Researcher: The target is a gp16 family protein from Pseudomonas aeruginosa.

Target sequence: MALARGLLSKIHIARQQLGLQDDVYRQKLQAMFGKGSARDLSLRQAEQLLTEFKRLGWQPQPSKRAAGKPHNFSQLPAEVQVIEAQLAEMRLPWSYADKIAKQMFGVAKVAWLKKPDQLTAILAALHVEQEKRYLLAEVDRLCQGLGVEHPEQA

Starting binder: MSAEEAVELFDRLIRALEGTELGRKLKRVIDAEKRLMEKYGPGPDYSEEEERRYKAVLRRAEAR

Computed backbone of the complex, before any changes:
Amino acid sequence: MALARGLLSKIHIARQQLGLQDDVYRQKLQAMFGKGSARDLSLRQAEQLLTEFKRLGWQPQPSKRAAGKPHNFSQLPAEVQVIEAQLAEMRLPWSYADKIAKQMFGVAKVAWLKKPDQLTAILAALHVEQEKRYLLAEVDRLCQGLGVEHPEQA
Amino acid sequence: MSAEEAVELFDRLIRALEGTELGRKLKRVIDAEKRLMEKYGPGPDYSEEEERRYKAVLRRAEAR
């Protein structure tokens, strides 16, 4: 029943680095495993939790690279870490998200936003922009005759 | 190109793709963008490069 001390510490570090609020974290434990504490998780459940943290944007061995990331990145709300993951997927710099924050809320840096609703709004804008860029690329390919779905016999 | 101008360009693209799955998908995304713009204002402007590229896509789609 007792979880290895190193694994429990890793969960604790990941939670802090994601910036998960205590109630969100406990809700997630209850929803995923029916447990109220990480100390009660089996080894498999603890590994599943760490995998979920990675899906949420946790980096278990943080890079020394600090390309545009805030100094206190791990202390920021979990939404900020999701925004970082989204920007990386889109190959966009943090300045892009800062630009959205300025236009939506008049705040020059995403890291200065405290309210989850504001951060969620920025993430929604990034998701819409990502989908739009993806679809435009698909249209471009089809109009240039680069689609692979039907002319595969050639 | 402002975000508002881009929406008009994308509306033309949706019409050029009428009856296609891509057109339907693009419409859903642009409708979601319009709701965000109504609530929070327009997003960032597009660069001149992006404007040129998207206008070229529209031109090719309308020429089909």

Modeller: All structures and binding changes here are computational predictions, not experimental observations.

Researcher: Is the variant with binder edits P44K and Y46H predicted to bind better?

Modeller: No, far worse, so the starting design remains the template, our best so far. In its loop, Pro44 rests against target Lys99 and Ile100, while Tyr46 hydrogen-bonds to target Glu129 and Lys132. The variant cannot be placed reliably, leaving its contacts unknown.

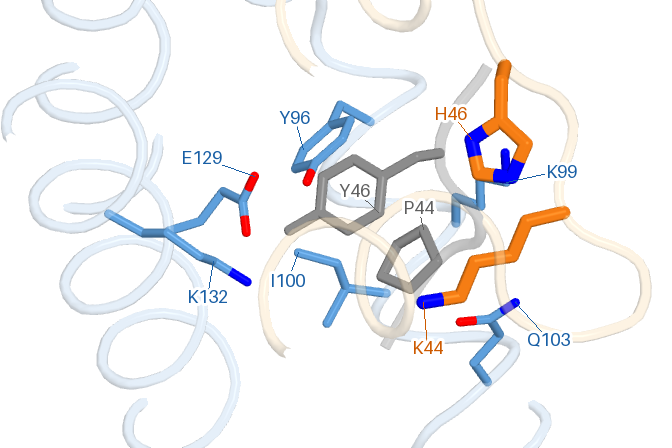
P44K and Y46H overlaid on the template's pose near target Ile100 and Glu129, with old side chains gray, new ones orange and target residues blue. Here and below, any dashes link polar atoms that lie close in one sampled model; the description keeps to bonds found in a majority of the models.

Researcher: Does the Y46F and R64Q version beat the template?

Modeller: No, they're predicted to be on par, so the template stays. Lacking the hydroxyl, Phe46 only grazes target Glu129 and Lys132, and the binder's last residue leaves target Cys143. Those loop hydrogen bonds seem dispensable.

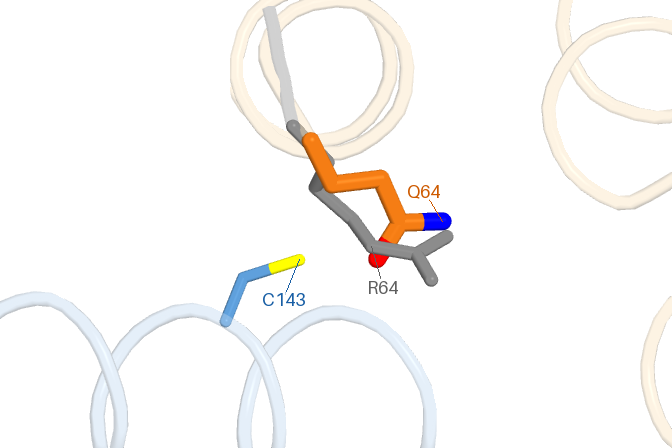
R64Q beside target Cys143.

Researcher: Would skipping D11E with R53Y mean missing a better binder?

Modeller: Yes, predicted binding improves, and this becomes the template. In helix 3, Arg53 has no lasting contact, whereas Tyr53 lies against target Leu136 and hydrogen-bonds to Asp140. Position 11 stays off the interface, so the tyrosine is the likelier cause, though it isn't tested alone.

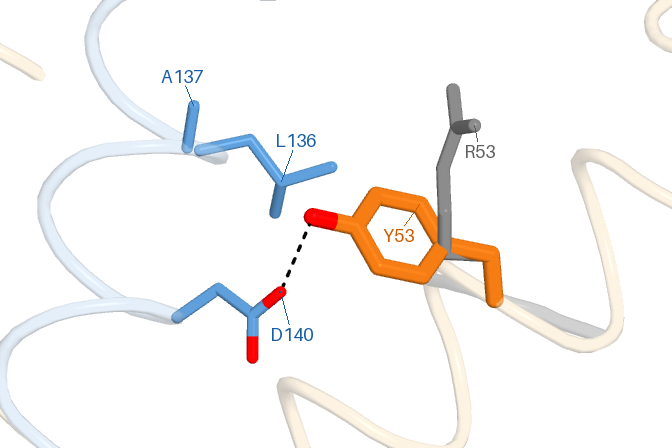
R53Y near target Leu136, Ala137 and Asp140.

Researcher: Do L26E and V29A damage the interface?

Modeller: Yes, modelled binding suffers. In helix 2, Glu26 still meets target Leu135, but Ala29 hardly reaches target Glu131 and Lys132, which valine covers. Placing charge against leucine and thinning the packing may both cost.

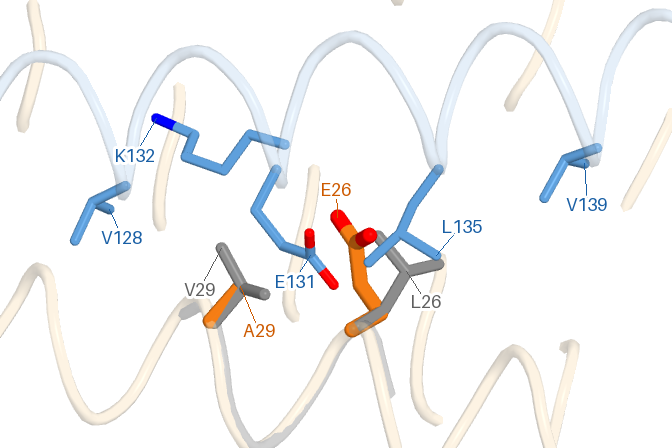
L26E and V29A near target Glu131, Lys132 and Leu135.

Researcher: Tell me whether P44Y with R60I binds better or worse.

Modeller: Worse, by prediction. The loop keeps target Tyr96 but trades Ile100 for Lys99. In helix 3, Ile60 still touches target Cys143 but cannot replace arginine's salt bridge to Asp140.

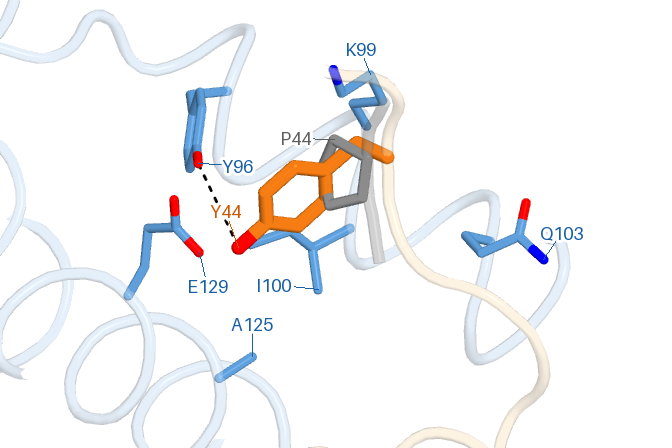
P44Y near target Tyr96, Lys99 and Ile100.

Researcher: Would you expect Y46H and E50Y to loosen the hold?

Modeller: Yes, the predicted hold loosens. His46 loses the hydrogen bonds to target Glu129 and Lys132, and Tyr50 turns a salt bridge with target Arg133 into simple packing. Since Phe46 is tolerated without those hydrogen bonds, I suspect the lost charge pair or histidine itself.

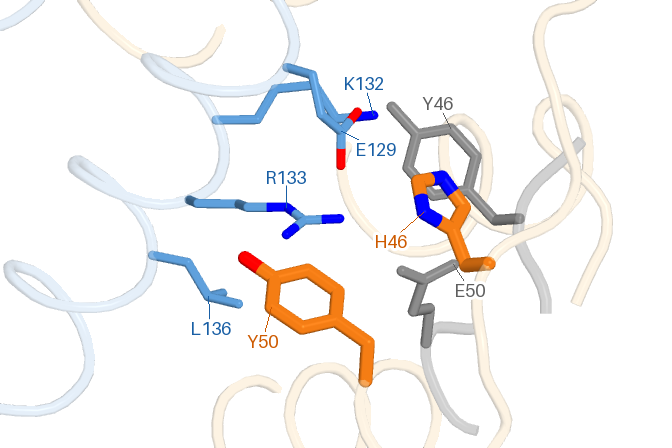
Y46H and E50Y near target Glu129, Lys132 and Arg133.

Researcher: Is Y54D with V57F predicted to be the better binder?

Modeller: No, far worse, with no dependable binding arrangement. The template's Tyr54 and Val57 cover target Leu136, and Val57 also meets target Val139 and Asp140. Aspartate probably suits this greasy patch poorly, and phenylalanine may crowd it.

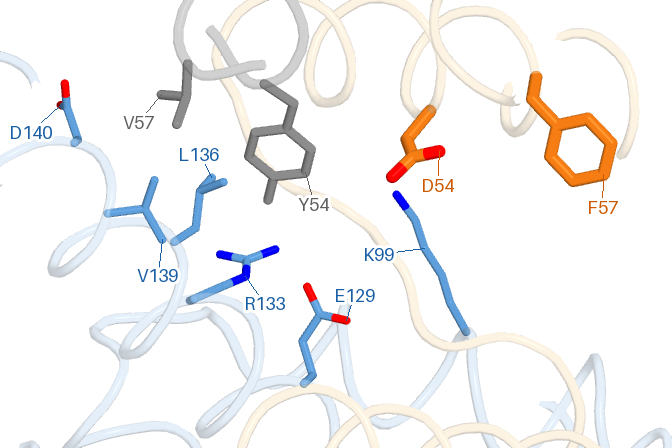
Y54D and V57F overlaid on the template's pose near target Leu136, Val139 and Asp140.

Researcher: Does the F10Y and L22Y version outdo the template?

Modeller: No, the predictions are on par, and neither edit is kept. In helix 1, Tyr10 retains target Lys132 but loses Leu136. In helix 2, the larger Tyr22 adds target Leu142 to Glu138 and Val139, perhaps compensating.

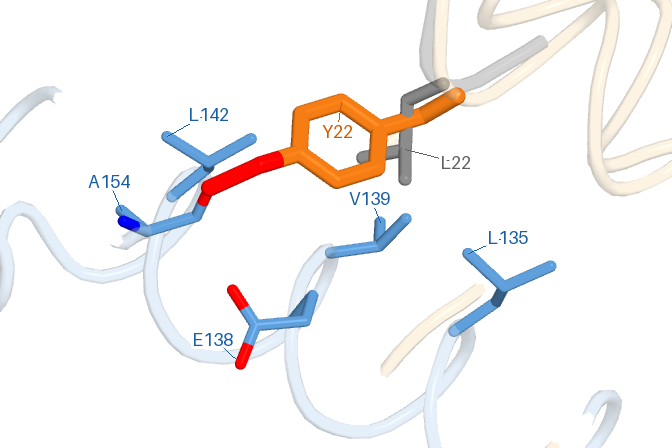
L22Y near target Glu138, Val139 and Leu142.

Researcher: Would skipping Y40R with V57R cost us a better binder?

Modeller: No, predicted binding declines sharply. Arg40, in helix 2, keeps target Met104 and Phe105 but loses Ala121. Arg57 gains a salt bridge to target Asp140, while binder Tyr53 loses its hydrogen bond there. Both new charges sit against hydrophobic residues, which may outweigh the bridge.

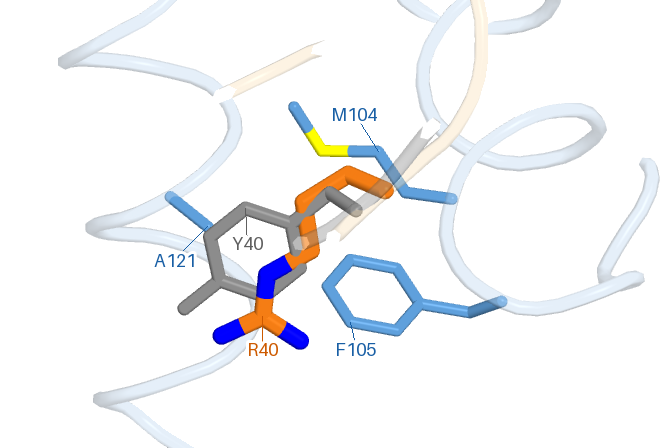
Y40R near target Met104, Phe105 and Ala121.

Researcher: Can you tell me whether L17P and L26T harm the interface?

Modeller: Yes, computed binding suffers badly. Pro17 gives up leucine's contact with target Val139, and the smaller Thr26 only brushes target Leu135. Proline, lacking a backbone amide hydrogen, may also distort helix 1.

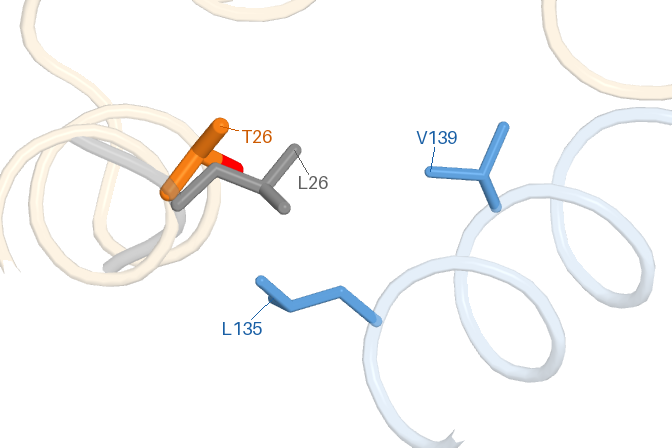
L26T near target Leu135 and Val139.

Researcher: Do L36Y and Y53M leave binding better or worse?

Modeller: Far worse, in the model. In helix 2, Leu36 fits against target Ala124, Ala125 and Val128, whereas Tyr36 keeps only Ala125 and reaches Met104, perhaps because it is too bulky. Met53 also loses tyrosine's contacts with target Leu136 and Asp140.

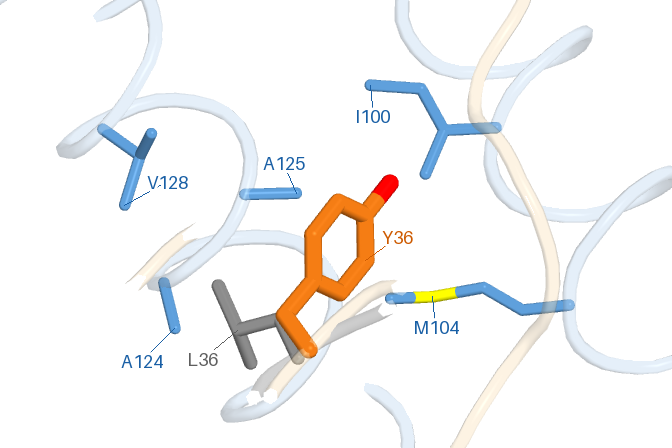
L36Y near target Met104, Ala125 and Val128.

Researcher: Would you expect P44L and Y53R to weaken the grip?

Modeller: No, the predicted grip is about unchanged, and the template stays. Leu44 keeps target Tyr96 and Ile100 and adds Lys99. That may offset Arg53 letting go of target Leu136 and Asp140.

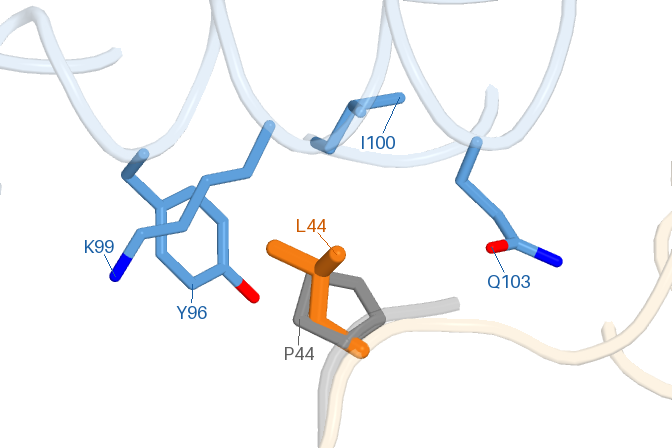
P44L near target Tyr96, Lys99 and Ile100.

Researcher: Is Y53K with V57L predicted to bind better?

Modeller: No, comparably, so neither edit carries forward. Lys53 loses tyrosine's contacts, while Leu57 keeps target Val139 and Asp140 and swaps Leu136 for Cys143. Binder Leu26 picks up target Leu136, possibly making up the difference.

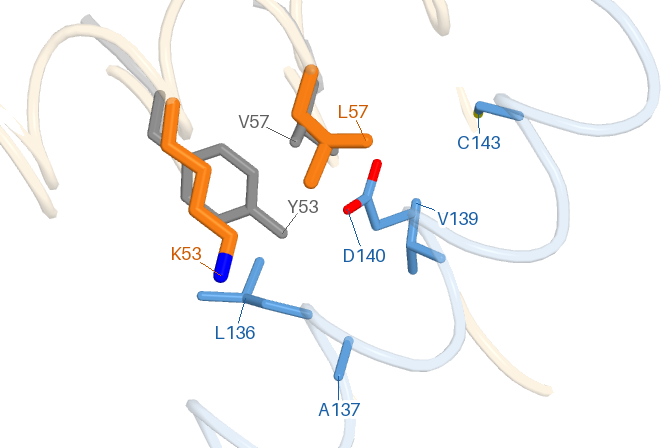
Y53K and V57L near target Leu136, Asp140 and Cys143.

Researcher: Is the Y40R and P42F version better than the template?

Modeller: No, it's predicted to be poorer. Arg40 keeps tyrosine's packing partners and adds a salt bridge to target Asp117. Loop residue 42 goes from skimming target Gln103 to covering Ile100, Met104 and Ala125. However, binder Pro44 leaves target Tyr96 and Ile100, so the added contacts may come at the price of a displaced loop.

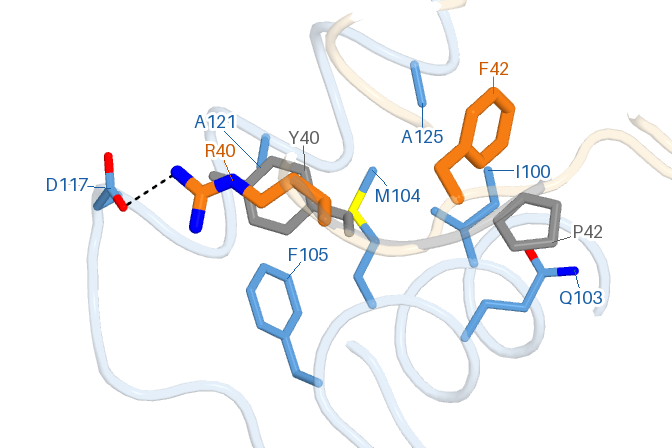
Y40R and P42F near target Ile100, Met104 and Asp117, with the template overlaid on the new pose.

Researcher: Would dropping P44M with Y53L mean overlooking a better binder?

Modeller: No, predicted binding declines. Like Tyr44, Met44 exchanges target Ile100 for Lys99, and binder Leu36 slips off target Val128. Leu53 replaces none of tyrosine's contacts, so either edit could be responsible.

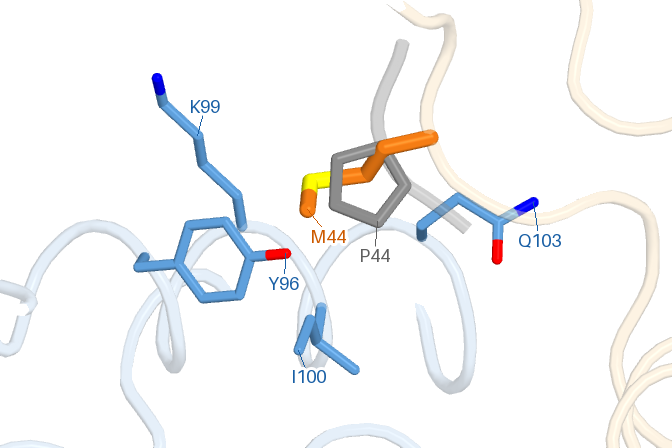
P44M near target Tyr96, Lys99 and Ile100.

Researcher: Do L13I and E33D damage the interface?

Modeller: No, modelled binding benefits, and this becomes the template. In helix 2, the shorter Asp33 keeps target Val128 and the salt bridge to Lys132, but no longer sits close to the target's negatively charged Glu129. Residue 13 only grazes target Leu136 and Val139 either way, so reduced repulsion is plausible, though the edits aren't separated.

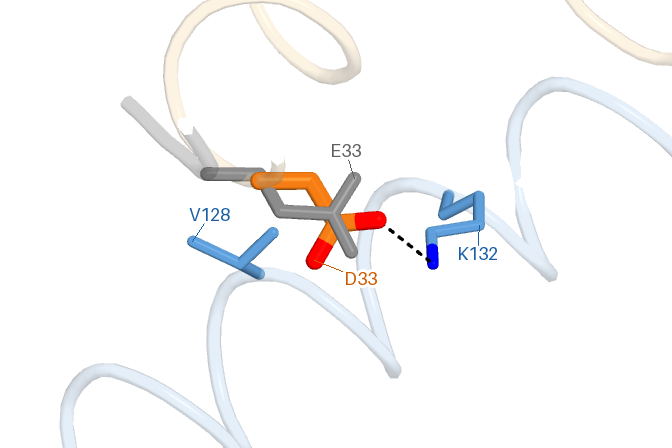
E33D near target Val128 and Lys132.

Researcher: Tell me whether F10E with D33W helps or hurts.

Modeller: It hurts predicted binding greatly. Trp33 lies against target Ala125 and Val128 but forfeits the Lys132 salt bridge. Glu10 forms its own bridge to that lysine while losing target Leu136, so relocating the charge apparently fails to compensate.

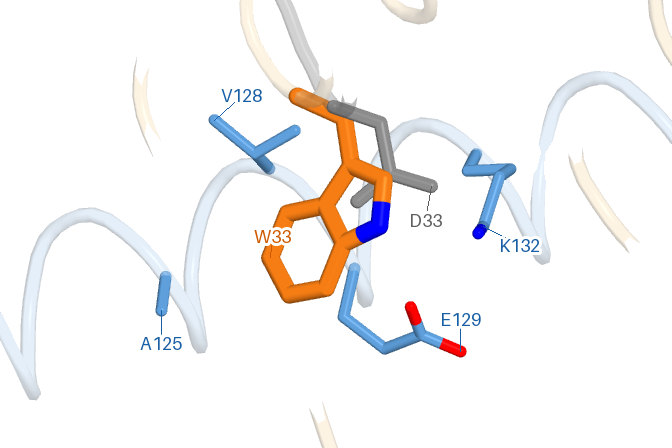
D33W near target Ala125, Val128 and Lys132.

Researcher: Would you expect V29G and Y53I to loosen the hold?

Modeller: Yes, greatly, by prediction. Gly29 loses valine's packing against target Glu131, Lys132 and Leu135, and may destabilize helix 2. Ile53 has no hydroxyl to bond with target Asp140.

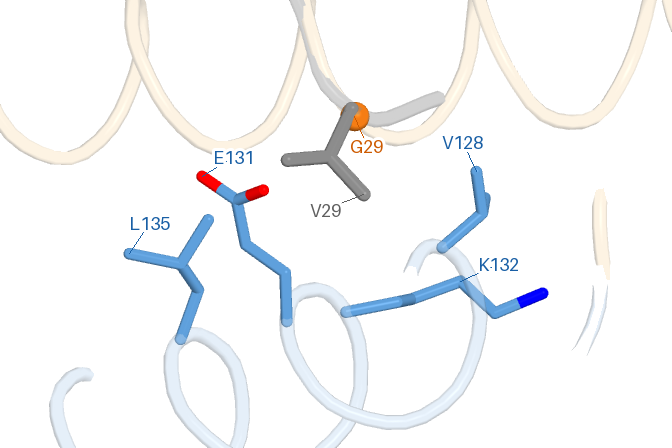
V29G near target Glu131, Lys132 and Leu135.

Researcher: Is I30A with A61P predicted to be the better binder?

Modeller: No, far worse, and its placement is uncertain. In the template, Ile30 leans on target Lys132 and Ala61 just reaches target Cys143. Alanine may remove support and proline may disrupt helix 3, but no contacts confirm this.

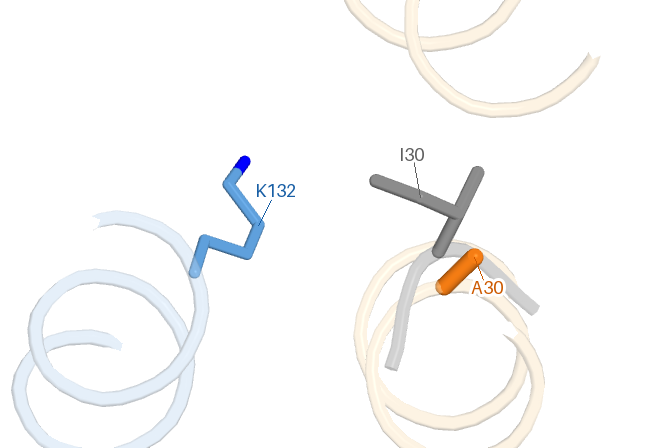
I30A beside target Lys132.

Researcher: Which design comes out best overall?

Modeller: The one carrying D11E, L13I, E33D and R53Y. It is predicted to bind far better than the start, with a confidently modelled interface.

Final binder: MSAEEAVELFERIIRALEGTELGRKLKRVIDADKRLMEKYGPGPDYSEEEERYYKAVLRRAEAR

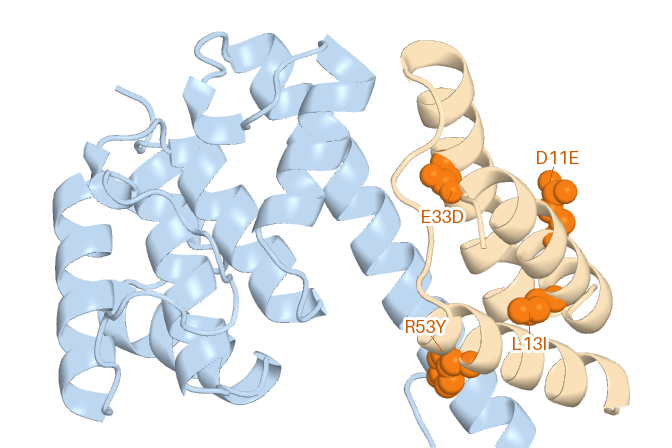
The final complex, with the target pale blue, the binder pale orange and side chains changed from the start as orange spheres.

Researcher: What does this target want from a binder?

Modeller: The predictions favor a hydrophobic face over target Leu135, Leu136 and Val139, supplied by binder Phe10, Leu17, Leu22, Leu26, Val29, Tyr54 and Val57. They also favor binder Leu36 against target Val128, Tyr40 against target Met104 and Phe105, and proline or leucine at 44, reaching target Ile100.

Among polar contacts, they favor a short acid at binder 33 that pairs with target Lys132 while clearing Glu129, binder Glu50 opposite target Arg133, and binder Tyr53 and Arg60 at target Asp140. Tyrosine or phenylalanine serves at 46, and arginine or lysine at 53 is tolerated alongside certain other edits.

They disfavor charges on the hydrophobic face, smaller residues at 29 or 30, large rings at 33 or 36, and prolines within helices. Because the edits come in pairs, each single-position preference remains an inference.